Design review of a minibinder against peanut conglutin

The target was conglutin from Arachis hypogaea.

Target sequence: MRRERGRQGDSSSCERQVDRVNLKPCEQHIMQRIMGEQEQYDSYDIRSTRSSDQQQRCCDELNEMENTQRCMCEALQQIMENQCDRLQDRQMVQQFKRELMNLPQQCNFRAPQRCDLDVSGGRC

Starting binder sequence: NRMFRMMMRMMMRMFMIMMRHILKHMRRMLERSGLMSEEEIERYLKMFREEQFTAHMNFLDAIKEEYKRRHPQ

This is the structural model for those sequences.
């Protein structure tokens, strides 16, 4: 008796779901926001918080996960890990974390309630 | 690796310094041309900066992937 009942509908782990989406637009979006804040002294547009071209692409990628709301915290953690090596100091690290916690709402998701962004053993 | 992280931070810092100077020069040139409004100049400079920033971030990603290939865990 042959049984080829696929369980193709079973959800994968958050690690696997996050690994399958392209987080680069999210990473670039947040980096642009915090780096733009560092540069604004010379440009004098301190009241303008402009969305980047990458913001919508980021939201679209996050929406491609099977369980976006359930896996949001792991996605944010991975974004933090991926960019940790480019953050100049503790001030930028904290700015990045703040922007990262705002990202779900920017994409019309519910923000995760308890999401620990101290990744890489606290090095970030 | 600490040296790798320092190199990545340095390349990012150098990019930001260079971009600030380039944008300042481009703004001056566009203002002197008289061909664009202040709003058009800001839009054009924003587009240019975002494109250069994206290219730089992609370059850094490529360097990081090469480093990881040479130093697998």
């Amino acid at each position: 008796m042959r049984r080829e009942r696929g369980r193709q509908g079973d959800s994968s782990s958050c690690e696997r779901q996050v690994d399958r989406v392209n987080l680069k637009p999210c990473e670039q979006h947040i980096m642009q926001r915090i780096m733009g804040e560092q540069e604004q002294y010379d440009s004098y547009d301190i009241r303008s918080t402009r969305s980047s071209d990458q913001q919508q692409r980021c939201c679209d990628e996050l929406n491609e996960m099977e369980n976006t709301q359930r896996c949001m915290c792991e996605a944010l953690q991975q974004i933090m890990e991926n960019q940790c090596d480019r953050l100049q100091d503790r001030q930028m690290v904290q700015q990045f974390k703040r922007e990262l916690m705002n990202l779900p709402q920017q994409c019309n998701f519910r923000a995760p309630q308890r999401c620990d962004l101290d990744v890489s053993g606290g090095r970030c | 690796n600490r040296m790798f992280r320092m190199m990545m931070r340095m390349m990012m810092r150098m990019f930001m310094i260079m971009m600030r100077h380039i944008l300042k020069h481009m703004r001056r040139m566009l203002e002197r041309s008289g061909l664009m409004s202040e709003e058009e100049i800001e839009r054009y400079l924003k587009m240019f900066r975002e494109e250069q920033f994206t290219a730089h971030m992609n370059f850094l990603d490529a360097i990081k992937e090469e480093y990881k290939r040479r130093h697998p865990q």

All structures and binding effects described here were computed predictions, and none was measured in an experiment.

1. With p.Phe4Asn + p.Phe53His + p.Asn58Gln, the binder was predicted to bind far less tightly than the starting design, which remained the baseline. In the binder's second helix, Phe53 had rested against target Met31, Gln32 and Met35, and Asn58 had hydrogen-bonded to target Gln28. The mutant could not be placed reliably. Polar histidine may have suited the methionines poorly, although no change was isolated.

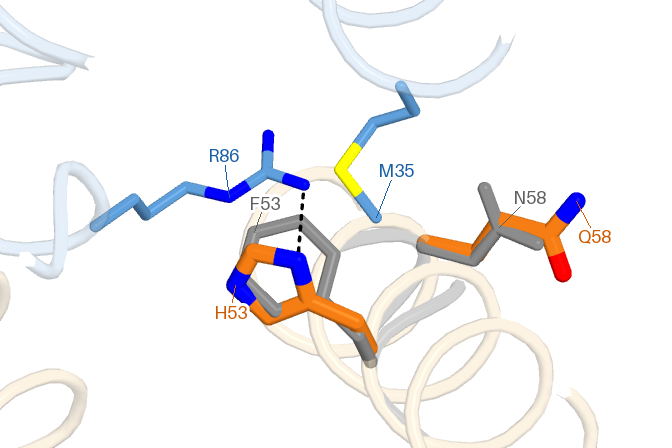
Changes p.Phe53His + p.Asn58Gln near target Met35 and Arg86, with the old binder overlaid on the new pose, old side chains gray, new ones orange and target residues blue. Here and below, any dashes link polar atoms that lie close in one sampled model; the text counts only contacts that most of the models share.

2. The p.Met12Tyr + p.Arg13Thr mutant was expected to bind far less avidly than the baseline. In the binder's first helix, Met12 had leaned on target Met35, while Arg13 had grazed target Gln88. No dependable complex emerged, perhaps because tyrosine's rigid ring fitted less readily than flexible methionine.

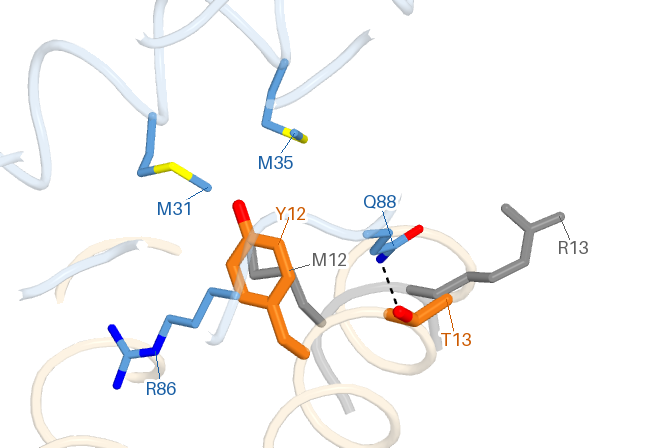
Changes p.Met12Tyr + p.Arg13Thr with target Met31, Met35, Arg86 and Gln88.

3. When p.Met57Thr + p.Asn58Gln was made, modelled binding was much poorer. Binder Met57 had lain against target Gln28, Met31 and Arg86, beside the hydrogen bond from binder Asn58. The mutant's placement was uncertain. Short, branched threonine plausibly left that space unfilled, but p.Asn58Gln, shared with the first mutant, was also suspect.

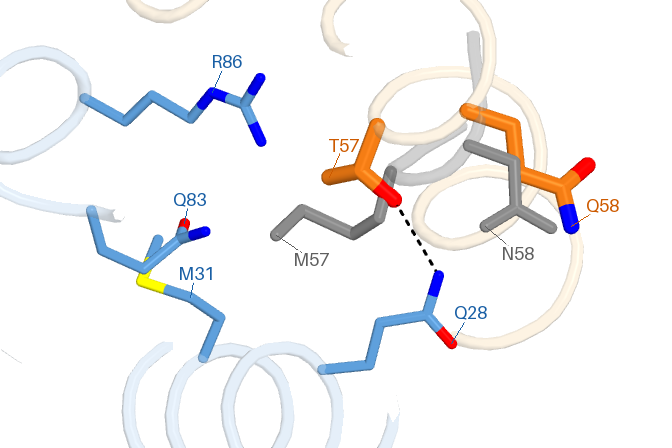
Changes p.Met57Thr + p.Asn58Gln with target Gln28, Met31, Gln83 and Arg86.

4. In the prediction, p.Glu50Asn + p.Thr54Asn seemed to help binding. Binder Glu50 had sat near the similarly charged target Asp53, whereas neutral Asn50 nestled against that residue and target Gln32. Binder Asn54 replaced threonine's glancing contacts with packing against target Gln28 and a hydrogen bond to Gln32. Amides apparently suited this glutamine-rich surface, and the pair entered the baseline, although binder Met12 lost contact with target Met35.

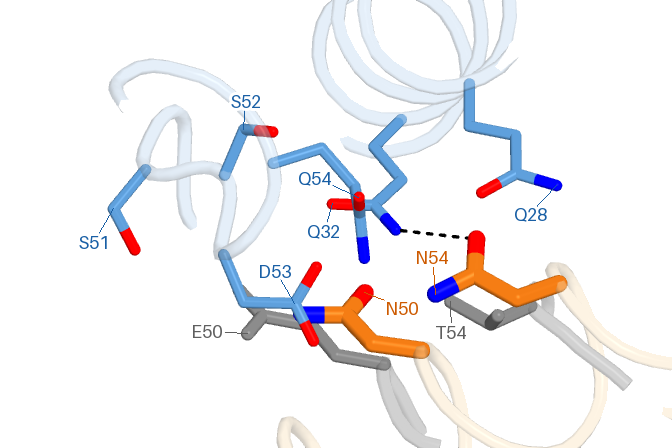
Changes p.Glu50Asn + p.Thr54Asn with target Gln28, Gln32 and Asp53.

5. Once p.Met12Thr + p.Lys24Gln + p.Asn54Arg was in the sequence, predicted affinity was much lower. Binder Arg54 gave up the hydrogen bond to target Gln32 and approached target Arg57, suggesting repulsion. Binder Thr12 touched target Arg86, while binder position 24 stayed unengaged. The whole binder shifted, and its Asp61 lost a salt bridge to target Lys24.

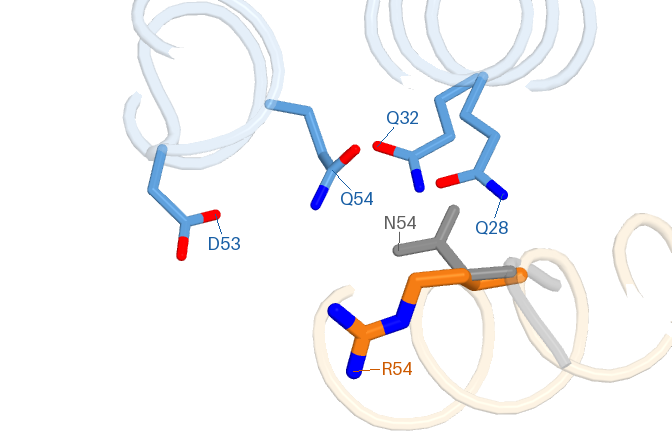
Change p.Asn54Arg with target Gln28, Gln32, Asp53 and Gln54.

6. Per the model, p.Lys24Arg + p.Met47Glu + p.Asn58Asp probably impaired recognition of the target. Yet binder Arg24 gained a salt bridge to target Asp42, and binder Asp58 gained one to target Lys24 while retaining the bond to Gln28. Binder Glu47 had no stable partner. Apart from binder Asp61 losing its packing against target Lys24, the contacts offered little explanation.

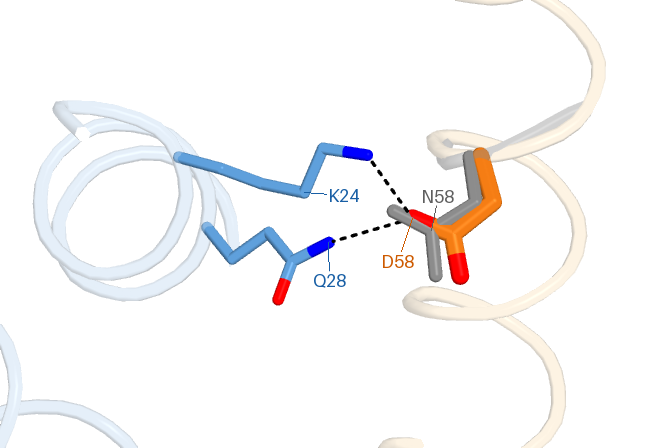
Change p.Asn58Asp with target Lys24 and Gln28.

7. With p.Asp61Gln, the modelled binder appeared to bind far less tightly. Binder Asp61 had formed salt bridges with target Lys24 and Arg86, despite the nearby target Glu27. Neutral glutamine could not supply that pairing, and no reliable arrangement was found. As a lone change, this suggested that the negative charge anchored the second helix.

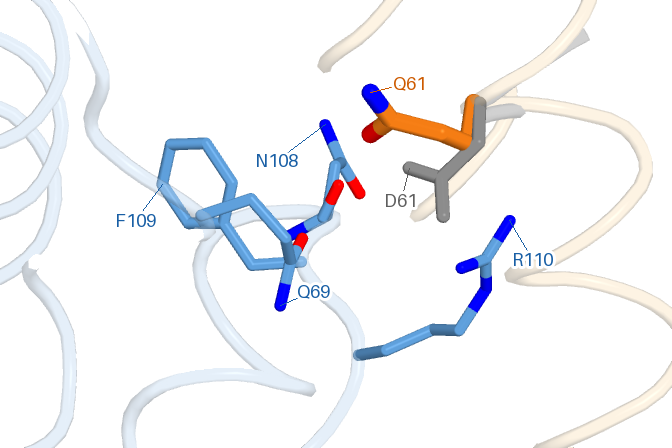
Change p.Asp61Gln, with the old binder overlaid on the new pose, near target Gln69, Asn108, Phe109 and Arg110.

8. The p.Met8Gln + p.Glu42Ala + p.Arg43Glu mutant was predicted to bind more avidly and became the baseline. Binder Met8 had rested on target Asp85, whereas Gln8 lay against target Arg86 and hydrogen-bonded to it. Binder Ala42 lost glutamate's bond to the backbone of target Arg47, and binder position 43 made no lasting contact. The new amide bond was a plausible contributor, but was not tested alone.

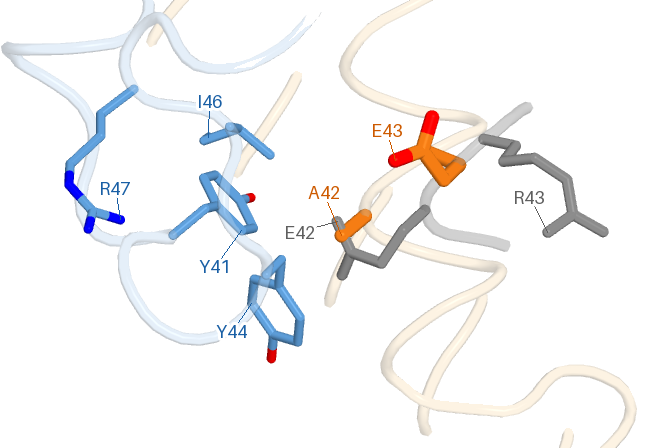
Changes p.Glu42Ala + p.Arg43Glu with target Tyr41, Tyr44, Ile46 and Arg47.

9. When p.Gln8His + p.Met57Glu was made, computed binding was far poorer. Binder Gln8 had bonded to target Arg86, and binder Met57 had lightly brushed a patch including target Glu27 and Met31. The mutant had no convincing placement. Histidine may have disrupted the bond, or glutamate may have been unwelcome beside an acid and a methionine.

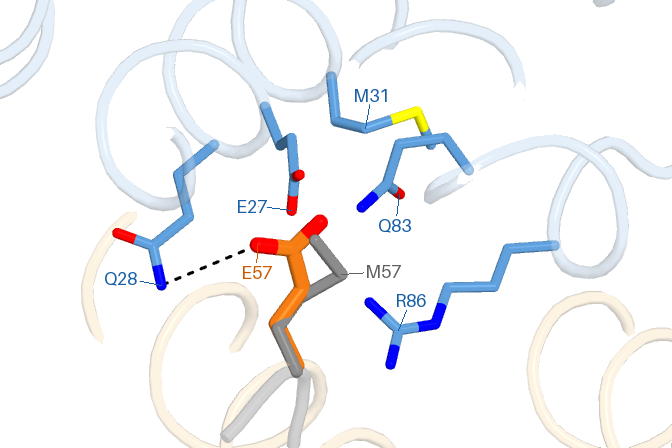
Change p.Met57Glu with target Glu27, Gln28, Met31, Gln83 and Arg86.

10. In the prediction, p.Gln8Met + p.Lys64Glu seemed to hurt binding badly. Restoring binder Met8 removed a hydrogen bond to target Arg86. Binder Glu64 formed a salt bridge with that arginine but also neared the negative target Asp85, and binder Leu60 lost its backbone bond to Arg86. Repulsion and lost bonds may have outweighed the new bridge.

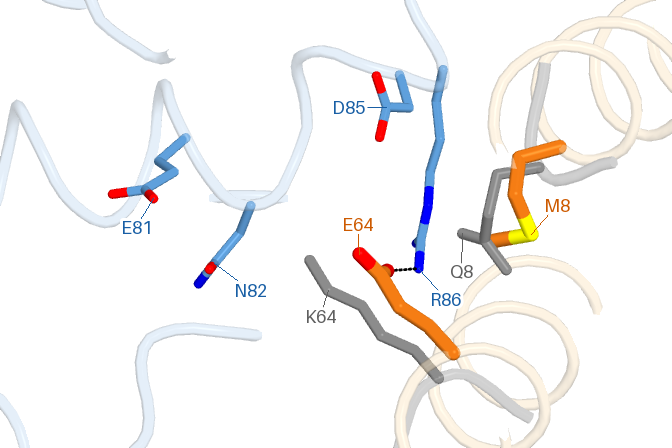
Changes p.Gln8Met + p.Lys64Glu with target Glu81, Asn82, Asp85 and Arg86.

11. Once p.Tyr44Phe + p.Phe48Leu + p.Asn50Asp was in place, expected affinity was about unchanged, and the baseline was kept. Binder positions 44 and 48 had no persistent target contact before or after. Binder Asp50 met target Gln32 as asparagine had, so a short acid seemed tolerable there.

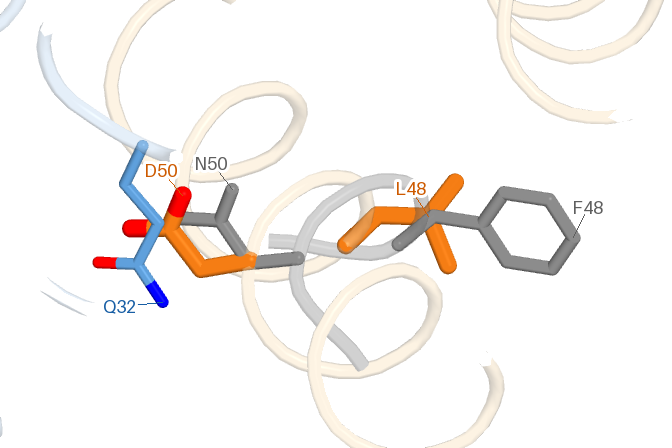
Changes p.Phe48Leu + p.Asn50Asp with target Gln32.

12. Per the model, p.Arg5Tyr + p.Arg13Tyr + p.Met57Lys probably impaired recognition severely. Binder Arg5 had lain against target Asp85 and Arg123, and binder Arg13 against target Gln88. The mutant's complex was too uncertain to interpret. Either the bulky rings or a charge introduced beside target Met31 could have been responsible.

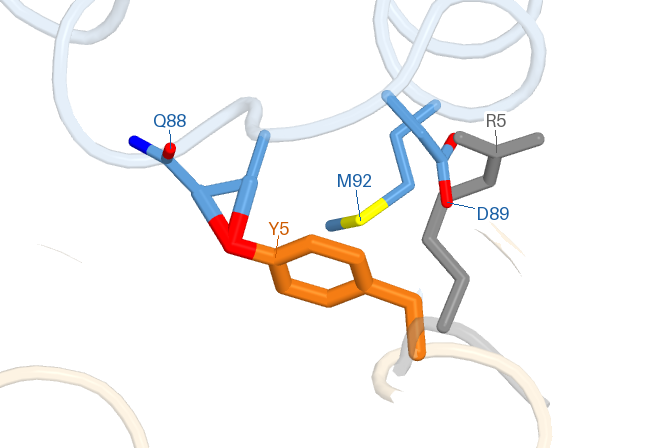
Change p.Arg5Tyr, with the old binder overlaid on the new pose, near target Gln88, Asp89 and Met92.

13. With p.Glu38His + p.Leu60Lys, the binder was predicted to hold the target much less tightly. Binder Glu38 had lacked a regular partner, but Leu60 had pressed against target Arg86 and bonded to it through the backbone. No trustworthy placement resulted. Lysine beside a positive arginine was the likelier cause.

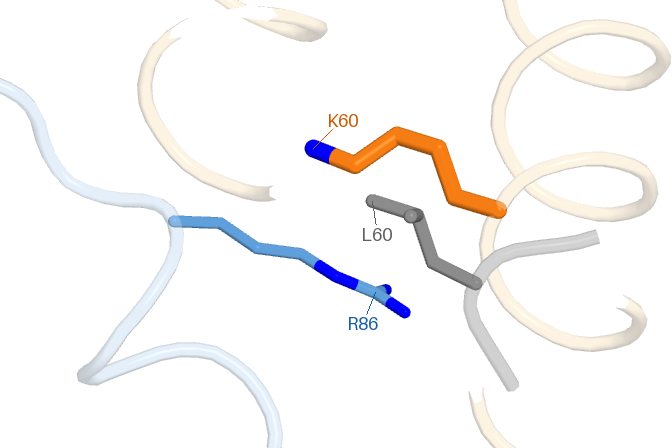
Change p.Leu60Lys with target Arg86.

14. The p.Met47Asp mutant was expected to bind about as well as the baseline and was not carried forward. Neither side chain at binder position 47 engaged the target consistently, which probably explained the tolerance. Contacts elsewhere rearranged without evident net benefit.

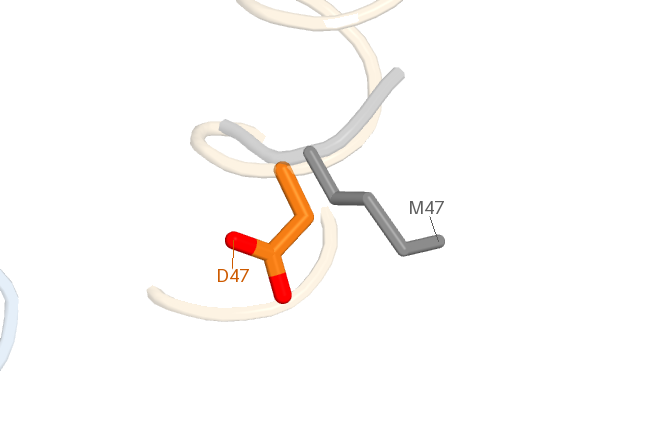
Change p.Met47Asp, with no target residue close enough to draw.

15. When p.Arg9Leu + p.Met57His was made, predicted binding was much poorer. Binder Arg9 had hydrogen-bonded with target Asp85, Leu87 and Gln88, partly through its own backbone. The mutant could not be positioned with confidence. Leucine lacked arginine's side-chain donors, and histidine may have fitted poorly near target Met31, but their effects were not separated.

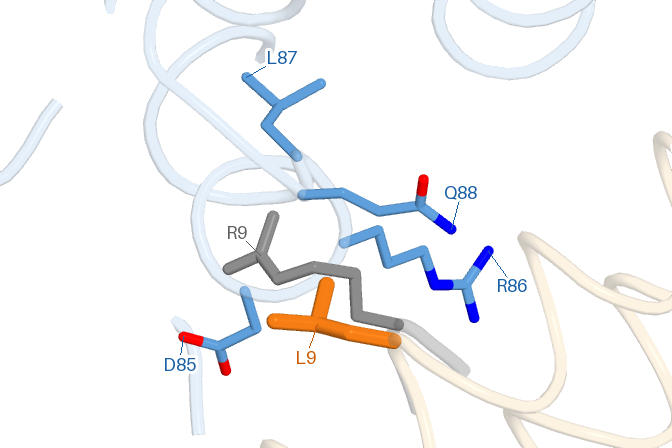
Change p.Arg9Leu, with the old binder overlaid on the new pose, near target Asp85, Arg86, Leu87 and Gln88.

16. In the prediction, p.Phe53Leu seemed to help binding greatly, and the mutant became the baseline. Binder Leu53 kept phenylalanine's contacts with target Met31, Gln32 and Met35. Binder Phe15 and Met19 now also reached target Met35, and binder Glu43 met target Arg50. The smaller hydrophobic side chain may have let both helices settle more closely.

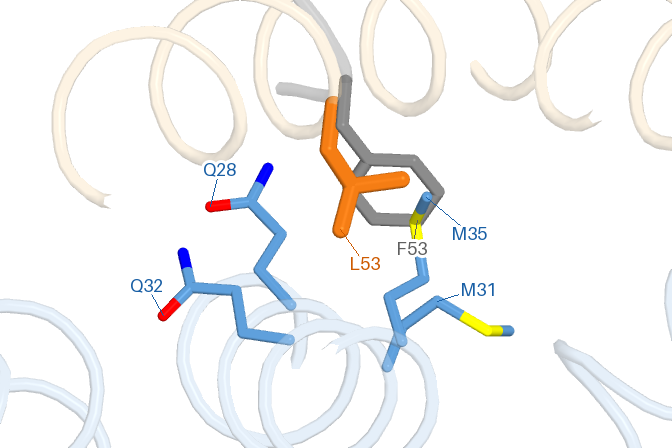
Change p.Phe53Leu with target Gln28, Met31, Gln32 and Met35.

17. Once p.Arg9Ile + p.Met16Lys + p.Met57Gln was introduced, computed affinity was far lower. Binder Arg9 had made backbone bonds to target Asp85 and Gln88. Binder Met16 had touched target Met92, and binder Met57 had covered target Glu27, Gln28 and Met31. No credible complex remained, possibly because polar replacements weakened the hydrophobic packing.

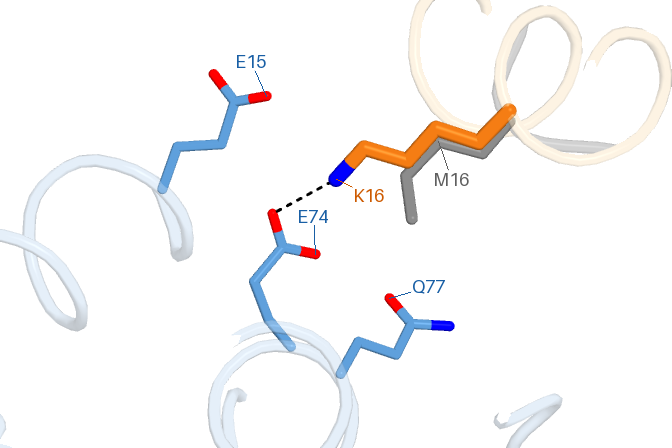
Change p.Met16Lys, with the old binder overlaid on the new pose, near target Glu15, Glu74 and Gln77.

18. Per the model, p.Ala42Glu probably left recognition intact, and the baseline stood. Both side chains at binder position 42 rested against target Ile46. This reversal suggested that alanine was dispensable, at least in this background.

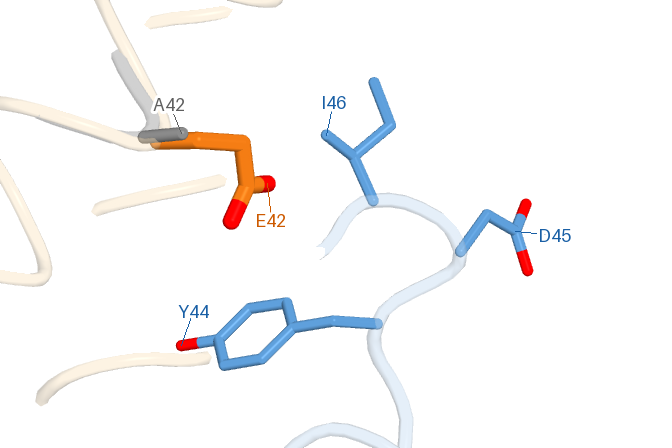
Change p.Ala42Glu with target Tyr44, Asp45 and Ile46.

The best design overall was mutant 16, predicted to bind far better than the start and with a confidently modelled interface. It carried p.Met8Gln + p.Glu42Ala + p.Arg43Glu + p.Glu50Asn + p.Phe53Leu + p.Thr54Asn.

Final binder sequence: NRMFRMMQRMMMRMFMIMMRHILKHMRRMLERSGLMSEEEIAEYLKMFRNEQLNAHMNFLDAIKEEYKRRHPQ

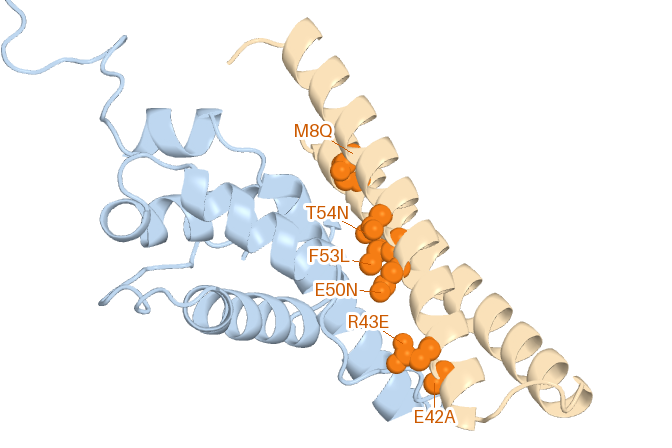
The final complex, with the target pale blue, the binder pale orange and side chains differing from the start as orange spheres.

The predictions favored a hydrophobic center over target Met31 and Met35, with leucine at binder position 53 supported by Phe15, Met19 and Met57. Around it, they favored an acid at binder position 61 to pair with target Arg86, which binder Gln8 and Leu60 also engaged. Binder Asn54 and Asn58 supplied amides for target Gln32 and Gln28, and a short polar residue suited binder position 50. Support was clearest for binder Leu53 and Asp61, each tested by a single change, while binder positions 42, 44, 47 and 48 tolerated substitution.

The predictions disfavored neutralizing binder Asp61. With less certainty, because the changes came in combinations, they also argued against polar or charged replacements for binder Met57, hydrophobic replacements for binder Arg9, positive charges at binder positions 54 and 60 near target arginines, and an acid at binder position 64 beside target Asp85.